The target is an RNA polymerase sigma-70 region 2 domain-containing protein from Bacillaceae.

Target sequence, whose residues take no prefix: MQFEQLATQYTPMIHRIMNKLHIYKNKEDYHQIGLIALWEAHTKFDSAKGAFPPYAYSYIQGRILNALTKDAAFSDKPS

Starting antibody Fv, with heavy (H:) and light (L:) chains each numbered sequentially: VH: EVQLVESGGGLVQPDGSLRLSCAVSGYSINSRYGSNWIRQTPGKGLEWVASVNGVGNAAYNPSVKGRITISRDGSKNTFYLQMNSLRAEDTAVYYCAKDRNTPDGYGFDVWGQGTLVTVSS VL: DIQLTQSPSSLSASVGDRVTITCRASKSVSDDFASDLNWYQQKPGRAPKLLIYAASTLQSGVPSRFSGSGSGTHFTLTISSLQPEDFATYYCQQDLRPPYTFGQGTKVEIK

Predicted starting complex, target first:
């Protein structure tokens, strides 16, 4: 499966995660972080250990939350 | 054990102000779990008021926007509801709640006991 | 906004009866990955208690006589054999998108 097809399929999941984290500003930046996290989850996933959707969810959520923590001052200040 | 405890309810005059607190133990409010306020009246039932995530991003019910602010102090593991310009329709029991925020679903899985806010003339 | 309407508003049933409560959403609360529809039980003087999340998944510690089903805009909560402790008001709730909303409640009374 090419990543573009995977990204299209999982875009609703990324949006769901962003909504639950109350991300209403800089949505495009966080969506891209979600796509990068999806790619990383895809490359690391071991199908012998479970299903990809719940693995991807946890991976993407963790990465977006970490980015929220780091990015709190990003839009207003040099880093 | 996860526990949420509300405080700060009471009687307040119309157009007055009140701050509710929710002290959290058993998990960190800086985590992936959201911090939520839900209120309940006999006439309106259960109504979501506001939520805030672990970094301070908040969402509000349009019915309270501009008058009510959710905030948090991660160092005290406590989140708050600042209520201004209070009206009779704000009279309710206010609950604080944790959401699940797991790969298999959401929902408000642990609630406090509730605190009563009464707005009277 | 997504409005939730429950049916019936109230019902009376005997211990051992099968009880079914429905919840209709004004817009779909489902996508390819989940249905964002939850069920709560509330007893007088107490906070709501989560029973079912993601339409059909039983919260830990909830008796197996409770079950949920449905997708899209139509959902049900079923109590397969009503017990005396099940006297309560039941609420559905969506958390797909803000404002998060609750149904108006269904009061279950034991005959």
């Amino acid at each position: 499966m090419q990543f573009e097809q995977l990204a299209t399929q999982y875009t609703p999941m990324i949006h769901r995660i962003m909504n639950k984290l109350h991300i209403y500003k800089n949505k495009e930046d966080y969506h891209q972080i979600g796509l990068i996290a999806l790619w990383e989850a895809h490359t690391k996933f071991d199908s012998a250990k479970g299903a990809f959707p719940p693995y991807a969810y946890s991976y993407i959520q963790g990465r977006i939350l970490n980015a929220l923590t780091k990015d709190a001052a990003f839009s207003d200040k040099p880093s | 054990e996860v526990q949420l405890v509300e405080s700060g309810g009471g009687l307040v005059q119309p157009d007055g102000s009140l701050r509710l607190s929710c002290a959290v133990s058993g998990y960190s409010i800086n985590s992936r779990y959201g911090s939520n306020w839900i209120r309940q009246t006999p006439g309106k039932g259960l109504e979501w008021v506001a939520s805030v995530n672990g970094v301070g991003n908040a969402a509000y019910n349009p019915s309270v926007k501009g008058r009510i602010t959710i905030s948090r102090d991660g160092s005290k593991n406590t989140f708050y509801l600042q209520m201004n310009s209070l009206r009779a329709e704000d009279t309710a029991v206010y609950y604080c709640a944790k959401d699940r925020n797991t790969p298999d679903g959401y929902g408000f899985d642990v609630w406090g006991q509730g605190t009563l806010v009464t707005v009277s003339s | 906004d997504i409005q939730l309407t429950q049916s019936p508003s109230s019902l009376s049933a005997s211990v051992g009866d099968r009880v079914t409560i429905t919840c209709r959403a004004s817009k779909s609360v489902s996508d390819d990955f989940a249905s964002d529809l939850n069920w709560y039980q509330q007893k007088p003087g107490r906070a709501p208690k989560l029973l079912i999340y993601a339409a059909s998944t039983l919260q830990s510690g909830v008796p197996s006589r409770f079950s949920g089903s449905g997708s899209g805009t139509h959902f049900t909560l079923t109590i397969s054999s009503l017990q005396p402790e099940d006297f309560a008001t039941y609420y559905c709730q969506q958390d797909l998108r803000p404002p998060y909303t609750f149904g108006q409640g269904t009061k279950v009374e034991i005959k």

Every structure and outcome here reflects a computed view of the interface, not a laboratory measurement.

Problem 1. With the starting design as the parent, what does the swap L:Asp31Pro do?

Solution. Predicted binding is weaker. The parent's aspartate forms a salt bridge with target Arg16, which proline cannot make. The mutant has no reliable placement on the target, so lost charge is only a likely cause; proline may also distort the loop.

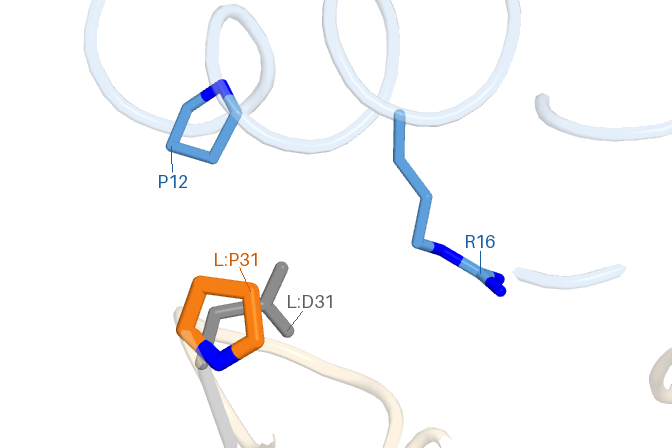
L:Asp31Pro near Pro12 and Arg16, with the old side chain gray, the new one orange and target residues blue. The close-ups each come from a single predicted structure, whose polar contacts are dashed; the description keeps to bonds found in a majority of the models.

Problem 2. How does a mutant with H:Pro103Val, H:Tyr106Leu and L:Asp95Gln fare?

Solution. It ranks worse, and its pose is uncertain. In the parent, H:Pro103 rests against target Pro54 and Tyr57, while H:Tyr106 contacts Arg16, Lys20 and Tyr57, hydrogen-bonding to the last. L:Asp95 only grazes Lys20. Leucine cannot supply that hydrogen bond, but any of the swaps could be responsible.

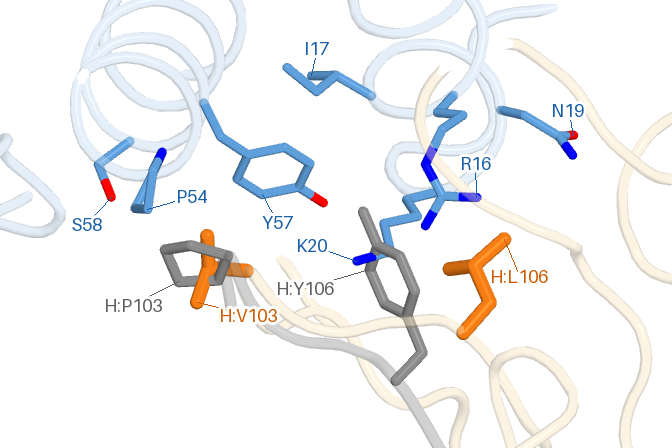
H:Pro103Val and H:Tyr106Leu among target Arg16, Lys20, Pro54 and Tyr57.

Problem 3. What follows from L:Phe33Pro?

Solution. The modelled interaction gets much weaker. Phenylalanine covers target Gln9, Tyr10 and Met13, whereas the mutant finds no dependable pose. Removing a broad ring while constraining the backbone probably explains the large loss.

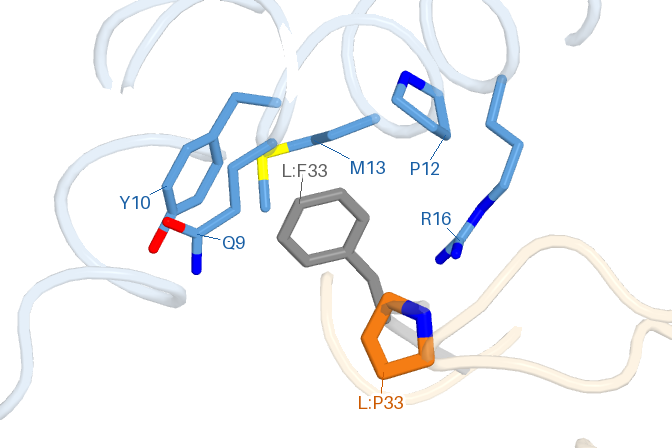
L:Phe33Pro beside target Gln9, Tyr10 and Met13.

Problem 4. What is the effect of L:Asp36Ser?

Solution. Predicted binding is essentially unchanged, and the parent stays. The salt bridge to target Arg16 dwindles to a faint contact, and H:Tyr106 stops packing against Tyr57. This bridge appears dispensable, perhaps because L:Asp31 also pairs with Arg16.

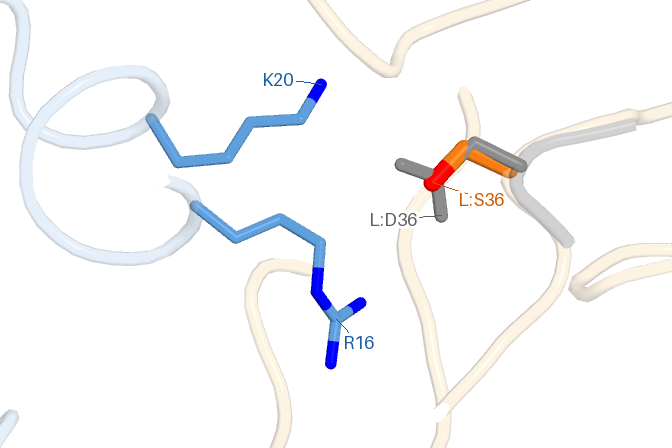
L:Asp36Ser with target Arg16 and Lys20.

Problem 5. How do H:Ser31Tyr, H:Ser51Ala and H:Ala59Val act together?

Solution. The mutant ranks about level with the parent and is not kept. H:Tyr31 newly reaches target Leu65, H:Ala51 still meets His22, and H:Val59 retains His22 but loses Tyr24. Elsewhere, L:Phe33 adds Pro12 and L:Asp36 bridges to Lys20. The extra contacts bring no evident net benefit.

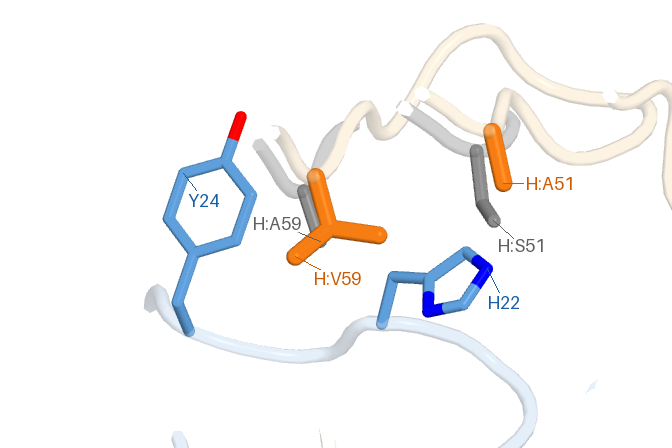
H:Ala59Val and H:Ser51Ala by target His22 and Tyr24.

Problem 6. What happens with L:Phe33Gly?

Solution. The swap is computed to be unfavorable, and no trustworthy pose emerges. Glycine has no side chain to lay against target Gln9, Tyr10 and Met13. Since both flexible glycine and rigid proline lose ground, the missing ring is the likely common cause.

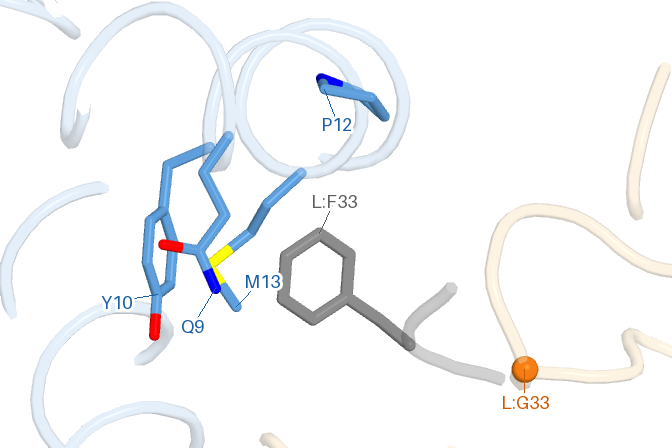
L:Phe33Gly, overlaid on the parent's pose, near target Gln9, Tyr10 and Met13.

Problem 7. How does L:Asp36Arg compare with the parent?

Solution. It ranks far worse. An acid that paired with target Arg16 becomes a long, positive side chain, and the mutant cannot be placed with confidence. Serine is tolerated here, so repulsion or crowding near Arg16 and Lys20 is a better explanation than the lost bridge.

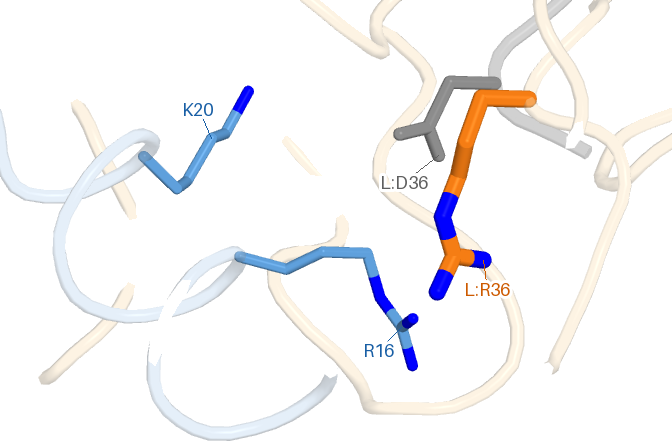
L:Asp36Arg with target Arg16 and Lys20.

Problem 8. What comes of combining H:Pro103Asn, L:Phe33Asn and L:Leu96Glu?

Solution. The combination is expected to hurt. Polar side chains replace the proline on target Pro54 and Tyr57, the ring on the Met13 patch, and a leucine that skims Arg16 and Asn19. Lost nonpolar packing is plausible, though the pose is unresolved and no swap is isolated.

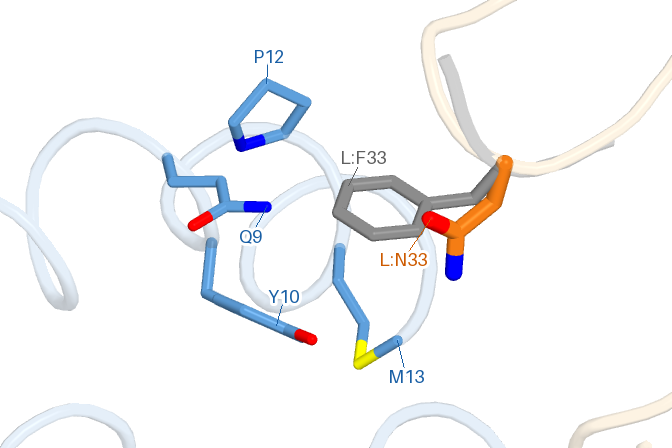
L:Phe33Asn, overlaid on the parent's pose, near target Gln9, Tyr10 and Met13.

Problem 9. What do H:Val55Ile, H:Asn57Asp and H:Tyr106His do?

Solution. They weaken the modelled interaction. In the parent, H:Val55 meets target Leu68, H:Asn57 meets His22, and H:Tyr106 spans Arg16, Lys20 and Tyr57. Histidine may be too short to stand in for tyrosine, but without a reliable pose the cause remains open.

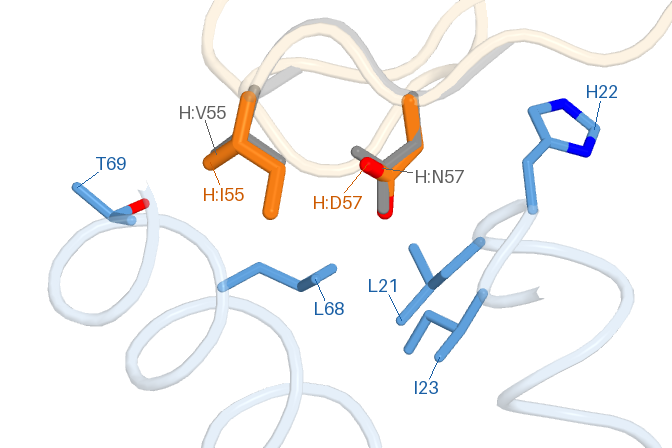
H:Asn57Asp and H:Val55Ile, overlaid on the parent's pose, near target His22 and Leu68.

Problem 10. Where does a mutant with H:Asn53Asp, L:Phe33His and L:Leu96Ile rank?

Solution. Far below the parent, with its placement in doubt. H:Asn53 contacts target Leu21 and hydrogen-bonds to its backbone; if it acts as the donor, aspartate cannot substitute. Histidine is more polar than the ring it replaces on Met13, while L:Leu96 has little contact to lose. Their shares cannot be separated.

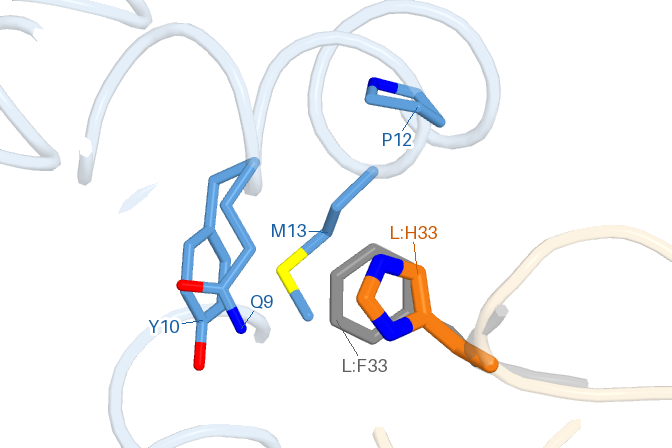
L:Phe33His, overlaid on the parent's pose, near target Gln9, Tyr10 and Met13.

Problem 11. What follows from H:Pro103Tyr?

Solution. Predicted binding is much stronger, and this mutant becomes the parent. Tyrosine keeps proline's contacts with target Pro54 and Tyr57 and extends to Met13 and Pro53. A broad ring probably fills this largely nonpolar patch more completely. Meanwhile, L:Asp36 gains a salt bridge to Lys20, and H:Tyr106 gives up its packing against Tyr57.

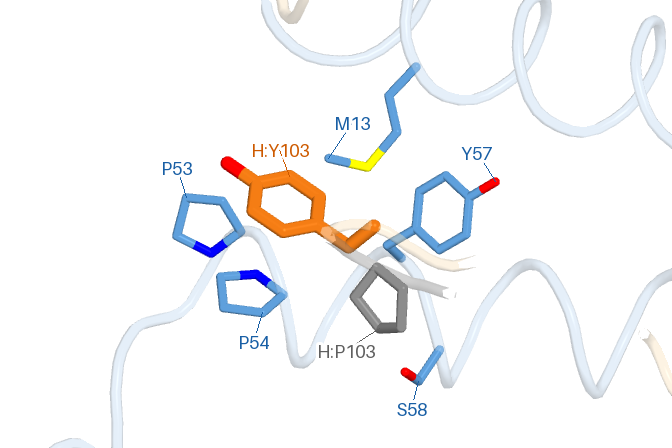
H:Pro103Tyr among target Met13, Pro53, Pro54 and Tyr57.

Problem 12. How do H:Ser51Asn, H:Asn101Leu and L:Pro98Tyr fare?

Solution. Together they are computed to be unfavorable. H:Asn51 hydrogen-bonds to target His22 and L:Tyr98 leans on it, where the old residues made only glancing contacts. H:Leu101 reaches Lys20 and keeps its backbone hydrogen bond to Gln61, but forfeits the side-chain one. That loss may outweigh the additions.

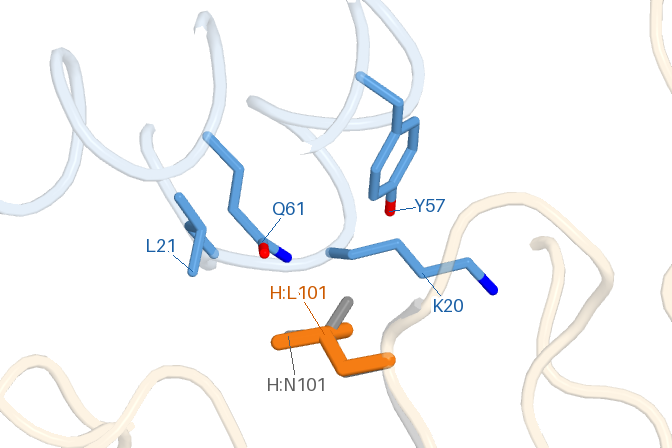
H:Asn101Leu near target Lys20, Tyr57 and Gln61.

Problem 13. What is the effect of H:Asn57Trp, L:Ser35Asn and L:Pro98Val?

Solution. The modelled interaction gets stronger, and all three swaps enter the parent. H:Asn57 touched target His22 and hydrogen-bonded to the backbone of Leu21 and His22. Tryptophan instead spreads across Ile23, Tyr24, Lys25, Tyr30 and Leu68. Neither new light-chain residue holds a steady contact, which suggests a role for the large indole without isolating it.

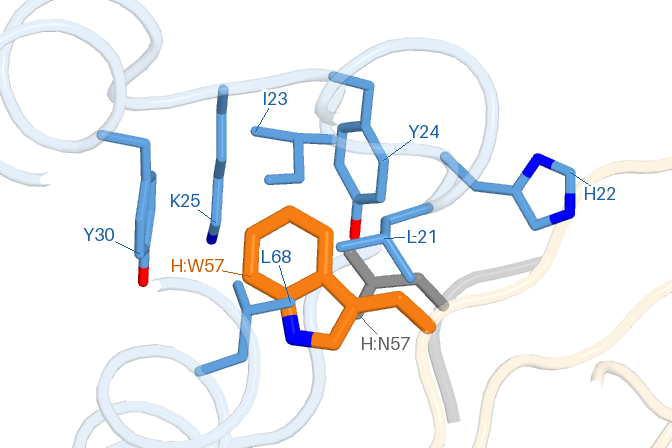
H:Asn57Trp with target Ile23, Tyr24, Lys25, Tyr30 and Leu68.

Problem 14. What happens with H:Arg32Lys, H:Gly34Ile and H:Gly54Val?

Solution. The mutant ranks better and takes over as parent. Where the glycines had no lasting contact, H:Ile34 meets target Leu21 and His22, and H:Val54 meets Thr69. Lysine loses arginine's hydrogen bond to Ser58 and most of its contact with Gln61. His22 engages H:Asn53 in place of H:Ser51 and H:Ala59, and H:Val55 reaches Ala72. Added nonpolar packing plausibly more than repays the losses.

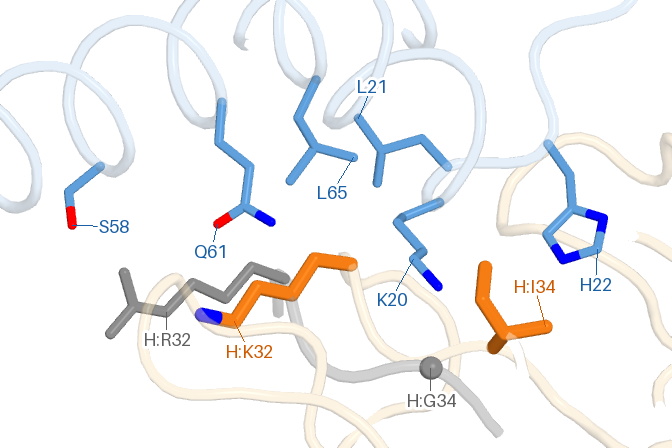
H:Arg32Lys and H:Gly34Ile near target Leu21, His22, Ser58 and Gln61.

Problem 15. What do H:Tyr103Phe, L:Asp31Ser and L:Tyr100Trp do?

Solution. Predicted binding is weaker. Phenylalanine preserves tyrosine's packing, but L:Ser31 loses the salt bridge to target Arg16, and L:Trp100 loses the hydrogen bond to His22. The backbone bond from H:Asn101 to Gln61 also goes. These polar losses probably outweigh gains elsewhere, including a backbone bond from L:Leu96 to Asn19.

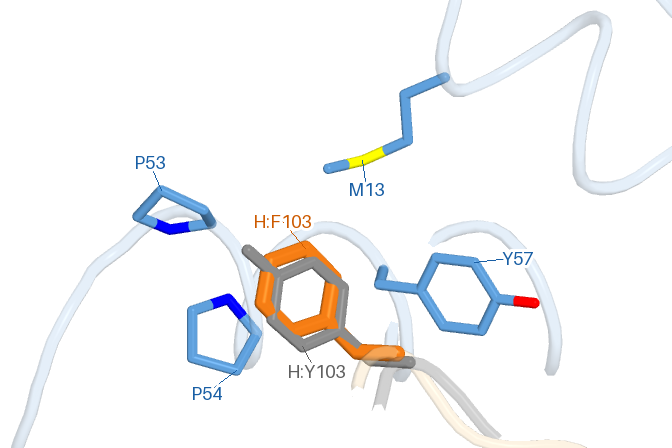
H:Tyr103Phe among target Met13, Pro53, Pro54 and Tyr57.

Problem 16. How do H:Ser31Trp, H:Val54Ser and H:Tyr103Phe act together?

Solution. They are computed to be roughly neutral, so the parent stays. H:Trp31 settles against target Leu65 and Asn66, while H:Ser54 loses Thr69. H:Asn53 releases His22, and H:Trp57 releases Tyr24. Gains and losses may cancel. H:Phe103 again keeps the packing, suggesting that the ring matters more than the hydroxyl.

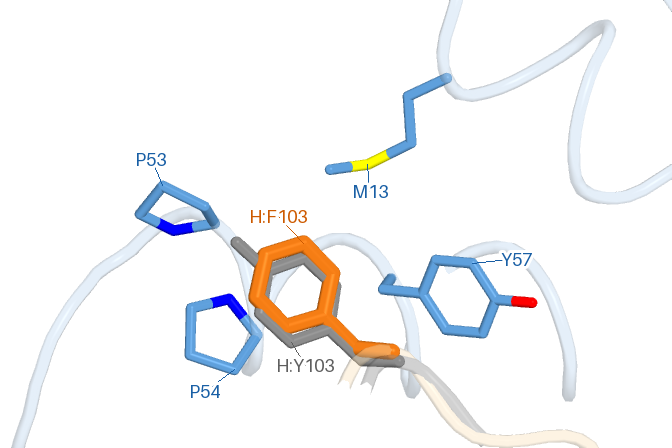
H:Tyr103Phe beside target Met13, Pro53, Pro54 and Tyr57.

Problem 17. What comes of H:Ser51Pro, H:Asn101Asp and L:Phe33Leu?

Solution. They are expected to hurt greatly. H:Pro51 presses closer to target His22, which loses its hydrogen bond with L:Tyr100 and its packing with H:Asn53. H:Asp101 bonds to Tyr57 and Gln61 but lacks the parent's backbone bond. L:Leu33 retains Pro12 and Met13 and adds Arg16. The contacts hardly explain so large a drop; proline strain or a partly buried charge might.

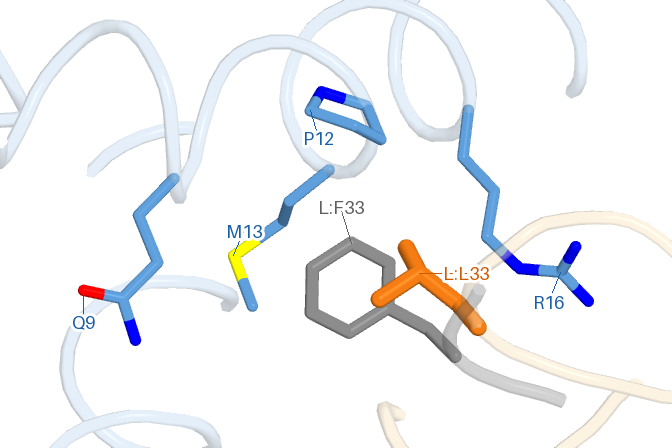
L:Phe33Leu near target Pro12, Met13 and Arg16.

The best design is the mutant from Problem 14, which ranks far better than the start. It carries H:Arg32Lys, H:Gly34Ile, H:Gly54Val, H:Asn57Trp, H:Pro103Tyr, L:Ser35Asn and L:Pro98Val.

Final sequence: VH: EVQLVESGGGLVQPDGSLRLSCAVSGYSINSKYISNWIRQTPGKGLEWVASVNVVGWAAYNPSVKGRITISRDGSKNTFYLQMNSLRAEDTAVYYCAKDRNTYDGYGFDVWGQGTLVTVSS VL: DIQLTQSPSSLSASVGDRVTITCRASKSVSDDFANDLNWYQQKPGRAPKLLIYAASTLQSGVPSRFSGSGSGTHFTLTISSLQPEDFATYYCQQDLRVPYTFGQGTKVEIK

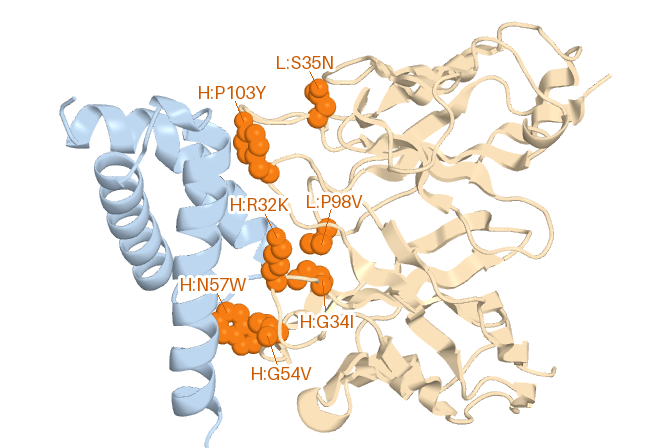
The final complex, with the target pale blue, the binder pale orange and side chains changed from the start as orange spheres.

Against this target, the predictions most clearly favor an aromatic ring at H:103, covering Met13, Pro53, Pro54 and Tyr57. They also favor keeping L:Phe33 against Pro12 and Met13. On evidence from combined swaps, they support tryptophan at H:57 along the Ile23 to Lys25 loop, and branched nonpolar side chains at H:34 and H:54, facing Leu21 and Thr69 respectively.

Around this packing, the favored design keeps its polar partners: L:Asp31 for Arg16, H:Asn53 for the Leu21 and His22 backbone, H:Asn101 for Gln61, H:Tyr106 for Tyr57 and L:Tyr100 for His22. Of these, only L:Asp31 is tested alone. L:36 accepts aspartate or serine, but the predictions argue against arginine there, against proline at L:31 or L:33, and against removing the L:33 ring.